Biochemist: What surface of the target does this binder cover?

Structural biologist: A patch of strands and neighbouring loops on a cupin from Hyphomonas, with both hydrophobic and charged side chains. The binder is a nanobody. All the structures and outcomes here are computed predictions, unchecked by experiment.

Biochemist: The target sequence is: MALKHAASGERVDLHPLGSRVSTEKTSAIVRTKSFEAVRLIVLSGTEIPSHKVTGQIMFHCIEGHVQLGLADRTIDLLPGHWVYLDHEEHHALRGIQDSSLLMTILFDGG

The starting nanobody, numbered sequentially along its chain, is: QVQLQESGGGLVQAGGSLRLSCAASGRTSSLRIMGWFRQAPGKEREFVTAIMLIIGETNYADSVKGRFTISRDNAKNTAYLQMNSLKPEDTAVYYCAGLEEYDDLTPESADYWGQGTQVTVSS

Computed backbone of the complex, before any changes:
Amino acid sequence: MALKHAASGERVDLHPLGSRVSTEKTSAIVRTKSFEAVRLIVLSGTEIPSHKVTGQIMFHCIEGHVQLGLADRTIDLLPGHWVYLDHEEHHALRGIQDSSLLMTILFDGG
Amino acid sequence: QVQLQESGGGLVQAGGSLRLSCAASGRTSSLRIMGWFRQAPGKEREFVTAIMLIIGETNYADSVKGRFTISRDNAKNTAYLQMNSLKPEDTAVYYCAGLEEYDDLTPESADYWGQGTQVTVSS
């Protein structure tokens, strides 16, 4: 059963999942014509390989530790860290610890 | 939009293997999930497996776990279904499906469908 999208005005709880992070699945919180917000799960030792998205993307690390790989450097994202990537920026993510993040994508042309 | 084309179906003996491909073309950068459904004659279309294209997260129906493996090659915009230890009960038309959103892939949620490829497993 897919998680239900948040309704307009509905509060969404993004506190750390704690031990449940290892059993949770990446899921969309909301998608509109202009943007998408996703609870992203990156488990320790896994990698989302280098890619880019159409639009601007933001990551907010809620718990854990993720390495964000950019063209020529790597950034550590720890709880509370937030980063934005502009159009056409390739990036990869690697889980150093089991992590949950809020990922937001602003679509082009909207 | 996105067009999906399955290939690799055919006749195979029970216990054998077959690999299906689903090539995506068009505005493929919008896809988030690709997966497979199957439909035997007189039955409803049932979920087989899905993969989150960028993230790599996979999900399998219980009836195929351990026998089927989904994978993707993002450079080719193609998803693959490796089917091992095939049984006559796996006989069906296999449909590729695509979804532009991080959600469960269901017949109702899918944005795009392929035309289907027949898999026949003889005993």
């Amino acid at each position: 059963m897919a998680l239900k999208h948040a309704a307009s005005g509905e509060r969404v709880d993004l506190h750390p999942l704690g031990s449940r992070v290892s059993t949770e699945k990446t899921s969309a919180i909301v998608r509109t014509k202009s943007f998408e917000a996703v609870r992203l799960i990156v488990l320790s030792g896994t990698e989302i390989p280098s890619h880019k998205v159409t639009g601007q993307i933001m990551f907010h690390c809620i718990e854990g530790h993720v390495q964000l790989g950019l063209a020529d450097r790597t950034i550590d994202l720890l709880p509370g860290h937030w980063v934005y990537l502009d159009h056409e920026e390739h990036h990869a993510l690697r889980g150093i610890q089991d992590s949950s993040l809020l990922m937001t994508i602003l679509f082009d042309g909207g | 939009q996105v067009q999906l084309q399955e290939s690799g179906g055919g006749l195979v003996q029970a216990g054998g293997s077959l690999r299906l491909s689903c090539a995506a073309s068009g505005r493929t950068s919008s896809l988030r999930i690709m997966g497979w459904f199957r439909q035997a004659p007189g039955k409803e279309r049932e979920f087989v497996t899905a993969i989150m294209l960028i993230i790599g997260e996979t999900n399998y129906a219980d009836s195929v776990k351990g026998r089927f493996t989904i994978s993707r090659d993002n450079a080719k915009n193609t998803a693959y279904l490796q089917m091992n230890s095939l049984k006559p009960e796996d006989t069906a038309v296999y449909y590729c499906a695509g979804l532009e959103e991080y959600d469960d892939l269901t017949p109702e949620s899918a944005d795009y469908w392929g035309q289907g490829t027949q898999v026949t497993v003889s005993s």

True or false: Y102R, in CDR3, costs the binder some binding.

Structural biologist: True, predicted binding falls. The binder's Tyr102 lies against target Ser27, Ala28, Glu36 and Val38, with a backbone hydrogen bond to Ala28. Arginine yields no reliable pose, perhaps because a flexible, charged chain replaces a flat ring poorly. The starting design remains the baseline.

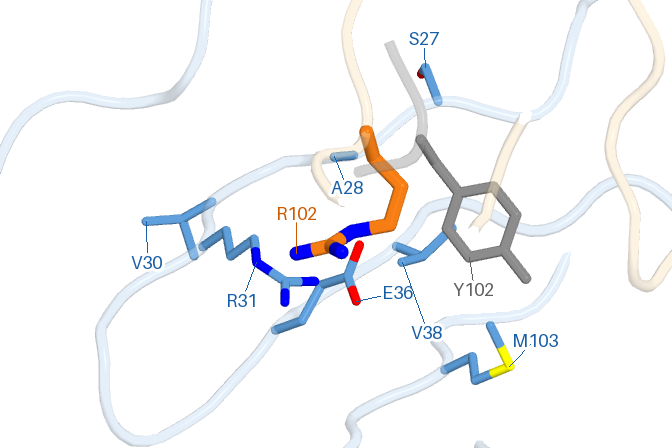
Y102R on the earlier pose, with the old side chain gray, the new one orange, and target residues including Ala28, Glu36 and Val38 blue. The close-ups each come from a single predicted structure, whose polar contacts are dashed; the text follows the consensus of the predictions, so the two can differ.

Biochemist: Does S29D, in CDR1, lose or gain affinity?

Structural biologist: It gains predicted affinity. Serine only grazes target Thr54, whereas aspartate hydrogen-bonds to it, plausibly because the carboxylate reaches farther and is a good acceptor. S29D joins the baseline.

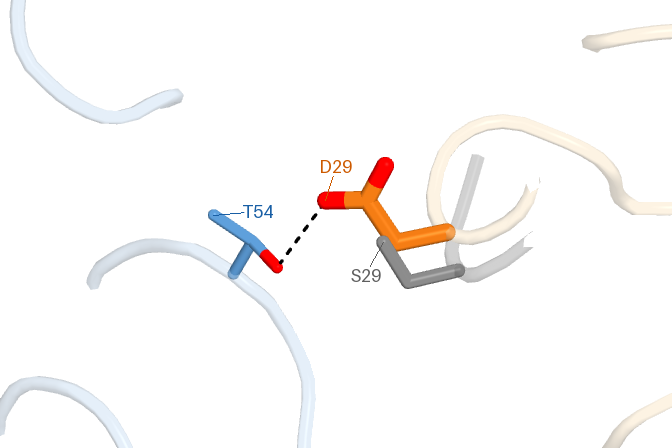
S29D beside target Thr54.

Biochemist: What is your best estimate for Y102F: does it strengthen, weaken or preserve binding?

Structural biologist: Preserves it, by this prediction. Phenylalanine keeps the backbone bond to target Ala28 and most of the packing, trading target Ser27 for Met103 and adding a backbone hydrogen bond to Glu36. The hydroxyl seems dispensable here, but with no gain the baseline keeps tyrosine.

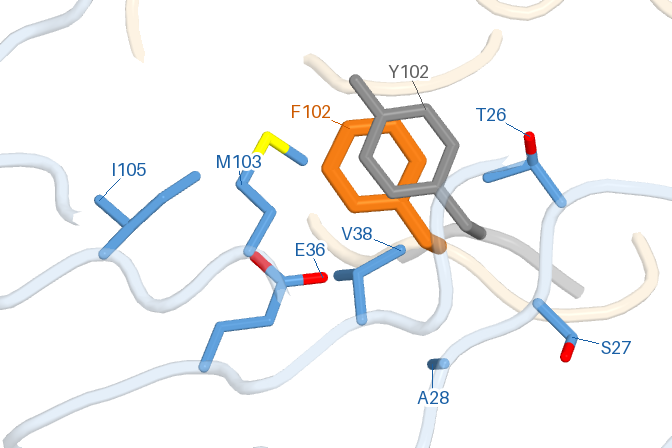
Y102F with target Ala28, Glu36, Val38 and Met103.

Biochemist: Do I33V in CDR1 and T58I in CDR2 together leave binding intact?

Structural biologist: Yes, and they are predicted to improve it. Neither position holds a steady target contact before or after, although binder Glu101 now packs against target His5. The effect may be indirect, and this design cannot apportion the credit. Both mutations enter the baseline.

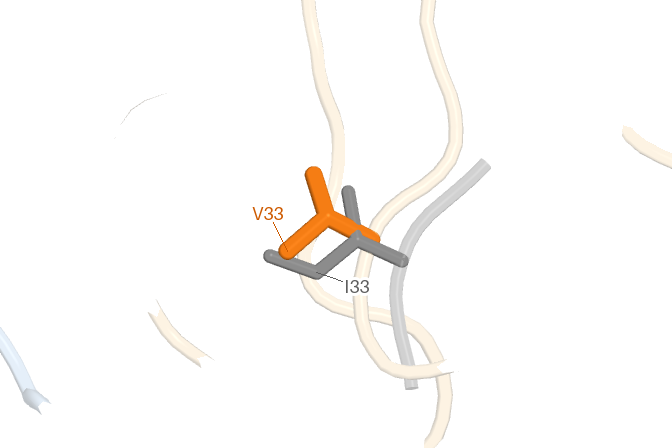
I33V, with no target residue close enough to show.

Biochemist: True or false: S30E, in CDR1, costs some binding.

Structural biologist: False; the predicted gain is large, and this becomes the baseline. Serine makes a backbone hydrogen bond to target Arg31, which glutamate only brushes, but the pose shifts. Binder Arg32 now leans on target Arg31. Binder Ile54 exchanges packing on target His51 for a backbone hydrogen bond to it and reaches target Phe107, while binder Met52 and Ile55 leave target Thr26. This reseating probably matters more than glutamate's own contact.

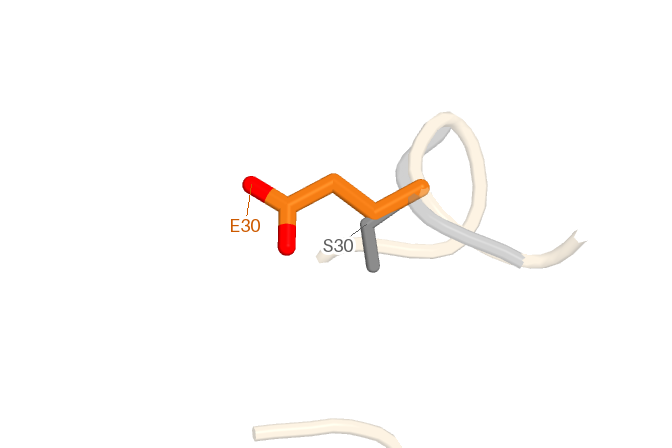
S30E, with the old binder laid onto the new pose.

Biochemist: Does D104N, in CDR3, lose or gain affinity against that baseline?

Structural biologist: Neither, as modelled. Neutral asparagine gives up aspartate's salt bridge to target Lys25. Meanwhile binder Glu30 forms one with target Arg31, which may compensate. The baseline keeps aspartate.

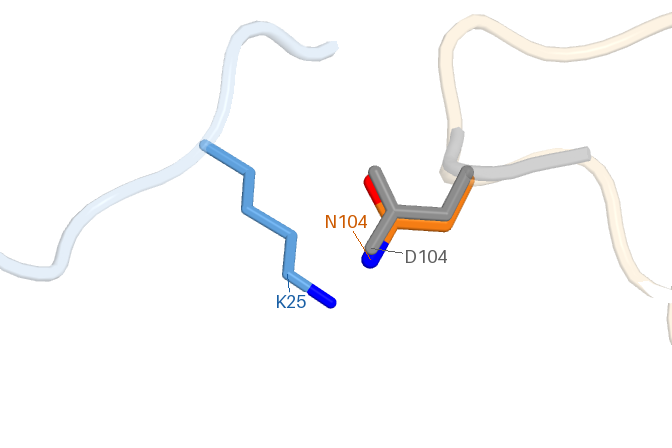
D104N beside target Lys25.

Biochemist: Would you estimate that D29S with I58T strengthens, weakens or preserves binding?

Structural biologist: Weakens it greatly, by this prediction. Binder position 29 now has no steady contact as either residue, and position 58 loses only a glancing touch on target Pro49. Yet the pose moves: binder Ile54 loses its bond to target His51 and its packing on Phe107, and binder Arg32 comes off target Arg31. Either reversion could be responsible, and neither is kept.

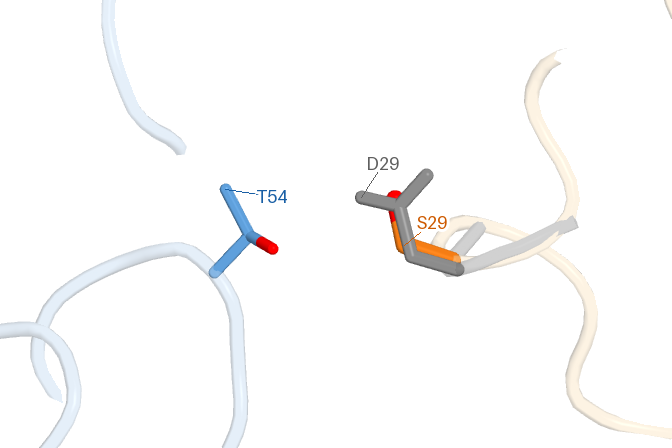
D29S near target Thr54, with the old binder laid onto the new pose.

Biochemist: Does E30N with Y102R leave binding intact?

Structural biologist: No, predicted binding is badly impaired, with no dependable pose. In the baseline, binder Glu30 skims target Arg31, while binder Tyr102 covers the strand surface and hydrogen-bonds to target Glu36. Y102R is a suspect, being harmful alone in the starting design, but E30N may contribute. The baseline stands.

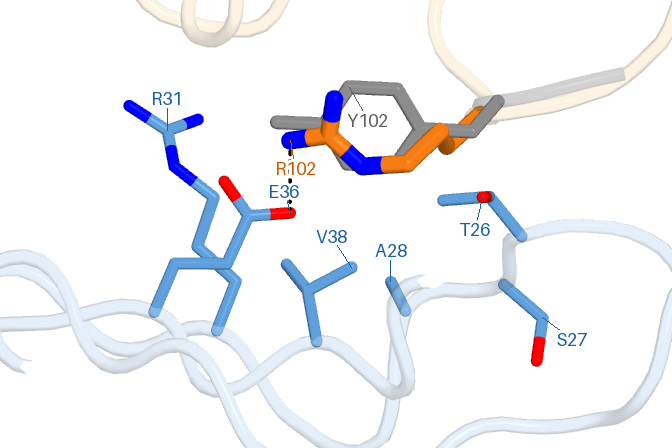
Y102R with target Ala28, Arg31, Glu36 and Val38.

Biochemist: True or false: I55Y, in CDR2, costs some binding.

Structural biologist: True, and the predicted loss is large. Isoleucine nestles against target Leu40 and Met103, with a backbone hydrogen bond to His51. Tyrosine keeps that packing and adds target Ile48, but the bond goes and the pose shifts, pulling binder Ile54 off target Phe107. The ring may be too bulky for the baseline's seating, so isoleucine stays.

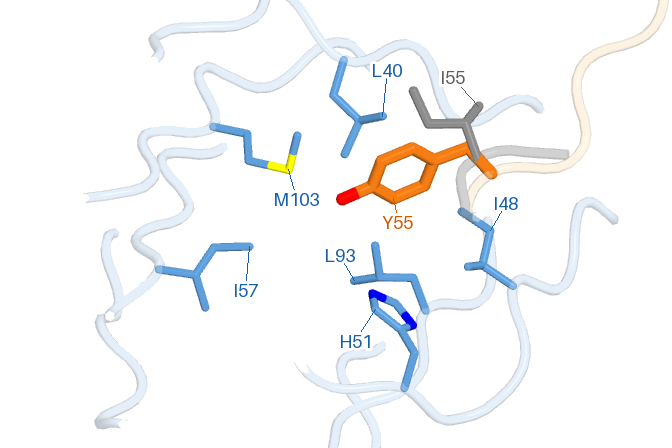
I55Y with target Leu40, Ile48, His51 and Met103, the old binder laid onto the new pose.

Biochemist: Does the Y102Q design lose or gain affinity?

Structural biologist: It loses predicted affinity. Glutamine still hydrogen-bonds to target Glu36 and touches Ser27, Ala28 and Val38, but no longer packs against Thr26 or Glu36. Binder Ile54 also loses target Phe107, and binder Glu101 its salt bridge to target Arg31. Hydrogen bonding apparently cannot replace the ring's broad surface. Tyrosine stays.

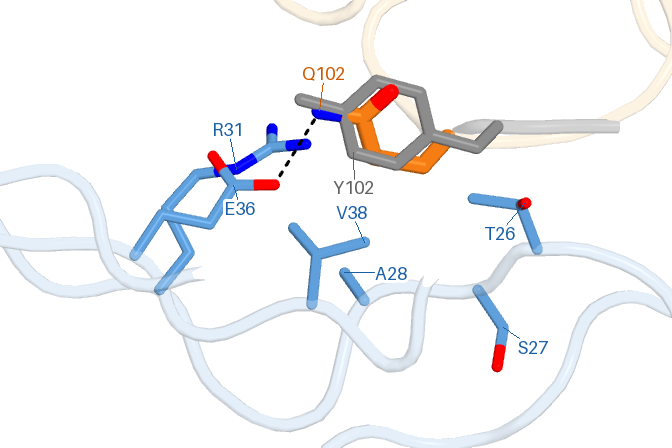
Y102Q with target Thr26, Ser27, Ala28, Glu36 and Val38.

Biochemist: What is your estimate for L53P, in CDR2: stronger, weaker or unchanged?

Structural biologist: Much weaker, as computed. Neither residue contacts the target steadily, but the pose changes, and neighbouring binder Ile54 loses its bond to target His51 and its contact with Phe107. Proline restricts the backbone and may reshape the loop. The baseline keeps leucine.

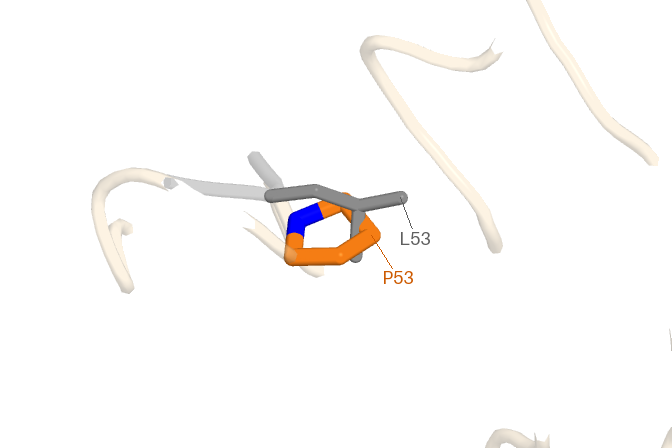
L53P, with the old binder laid onto the new pose.

Biochemist: Does I55K leave binding intact?

Structural biologist: No, it severely impairs predicted binding and is dropped. No trustworthy pose emerges. Isoleucine's partners, target Leu40 and Met103, are hydrophobic, so lysine would probably have to shed water without a countercharge to repay it.

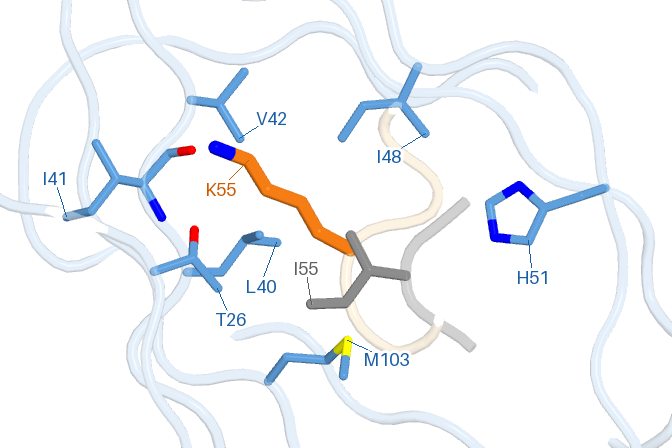
I55K on the earlier pose, with target Leu40, Ile48, His51 and Met103.

Biochemist: True or false: G56E, in CDR2, together with Y102A costs some binding.

Structural biologist: True, a great deal by prediction, and the binder cannot be placed confidently. Its Gly56 lightly touches target Ile48, Pro49 and His51, where glutamate might crowd the loop, while alanine removes the ring at binder position 102. Their effects cannot be separated, and neither is carried forward.

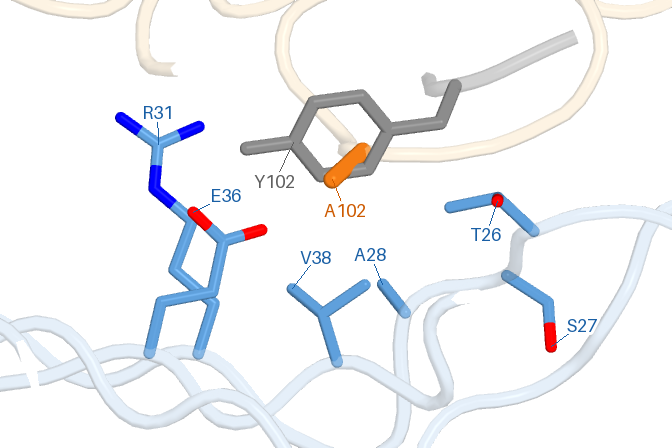
Y102A with target Ser27, Ala28, Glu36 and Val38.

Biochemist: Does R32F, in CDR1, lose or gain affinity?

Structural biologist: It loses much of its predicted affinity. Binder Arg32 forms a salt bridge with target Glu36 and rests against target Arg31 despite their like charges. Phenylalanine cannot make that bridge, which may explain why it has no convincing pose. Arginine stays.

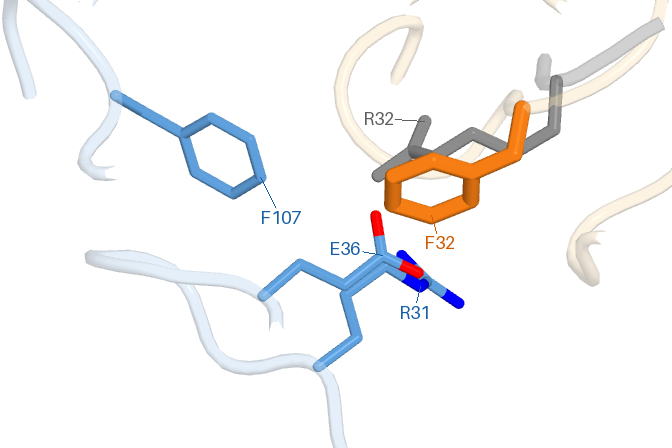
R32F with target Arg31, Glu36 and Phe107.

Biochemist: By your estimate, does I58T alone strengthen, weaken or preserve binding?

Structural biologist: Weakens it sharply, by this prediction. Locally, only isoleucine's faint contact with target Pro49 disappears. But the pose shifts, separating binder Arg32 from target Arg31 and costing binder Ile54 its bond to target His51 and its packing on Phe107. This isolates binder Ile58 as important, perhaps for holding the pose, though its own contacts do not explain how. It stays in the baseline.

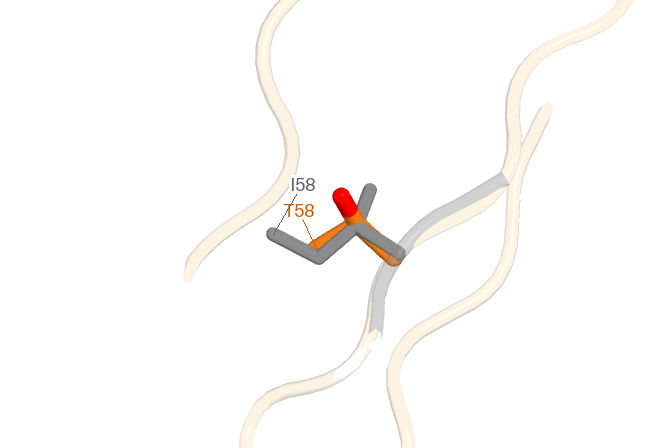
I58T, with the old binder laid onto the new pose.

Biochemist: Does R32P leave binding intact?

Structural biologist: No, expected binding drops steeply, and the pose is unresolved. Proline cannot supply arginine's salt bridge to target Glu36 and may also distort CDR1. The baseline is unchanged.

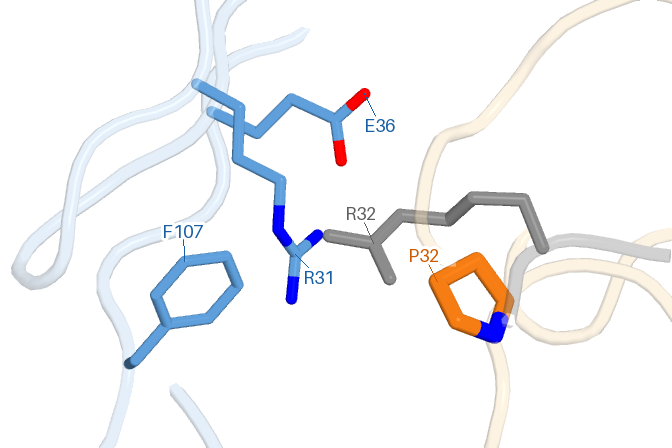
R32P with target Arg31, Glu36 and Phe107.

Biochemist: True or false: R32M costs some binding.

Structural biologist: True, the modelled loss is large, again without a reliable pose. Methionine is long and flexible like arginine, but uncharged. Taken with phenylalanine and proline, it suggests that this position needs to pair with target Glu36. Arginine is retained.

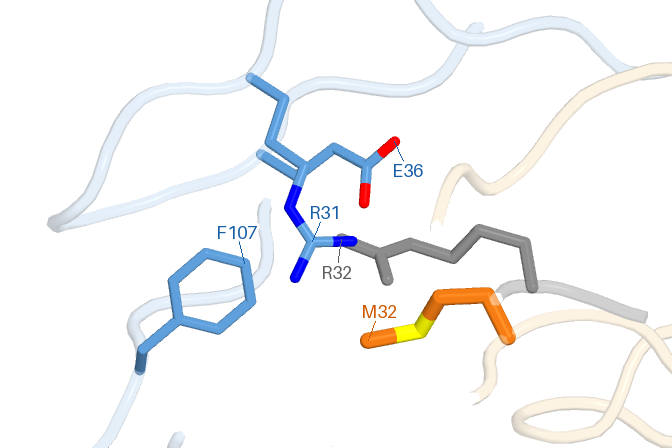
R32M with target Arg31, Glu36 and Phe107.

Biochemist: Does I55R lose or gain affinity?

Structural biologist: It loses heavily in the prediction, and no credible pose remains. As with lysine, a long, charged side chain seems ill suited to isoleucine's place against target Leu40 and Met103. The baseline holds.

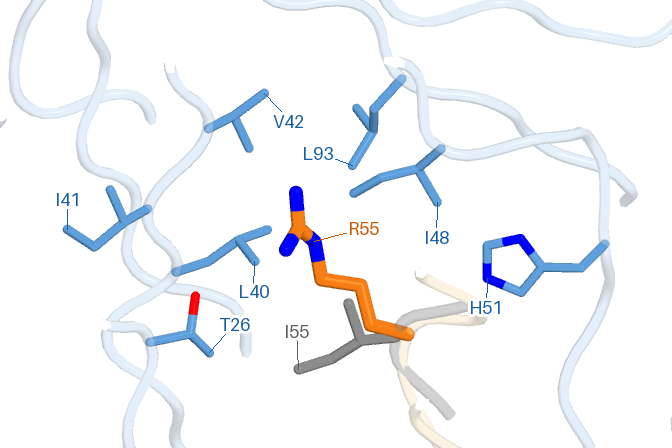
I55R on the earlier pose, with target Leu40, Ile48 and His51.

Biochemist: Which design is best overall?

Structural biologist: The one carrying S29D, S30E, I33V and T58I, which has a confidently modelled interface and is predicted to bind far better than the start. Its sequence is: QVQLQESGGGLVQAGGSLRLSCAASGRTDELRVMGWFRQAPGKEREFVTAIMLIIGEINYADSVKGRFTISRDNAKNTAYLQMNSLKPEDTAVYYCAGLEEYDDLTPESADYWGQGTQVTVSS

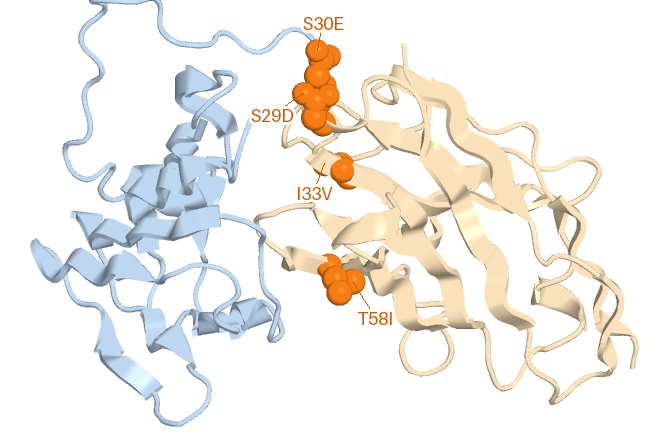
The final complex, with the target pale blue, the binder pale orange and side chains that differ from the start as orange spheres.

Biochemist: What does this target want from a binder?

Structural biologist: The predictions favor aliphatic side chains in CDR2: binder Ile54 against target Val53, Ile105 and Phe107, and binder Ile55 against target Leu40 and Met103, both making backbone hydrogen bonds to target His51. They also favor an aromatic ring at binder position 102, over target Ala28 and Val38, and arginine at binder position 32, paired with target Glu36.

Around these, binder Glu100 and Glu101 engage target Arg31, and binder Asp104 pairs with target Lys25, though asparagine does about as well there. The binder's Glu30 and Ile58 hardly touch the target, yet both are strongly favored, apparently for the pose they support.

On the binder, the predictions argue against positive charge or a bulky ring at 55, proline at 53, threonine at 58, uncharged replacements at 32, and giving up the ring at 102.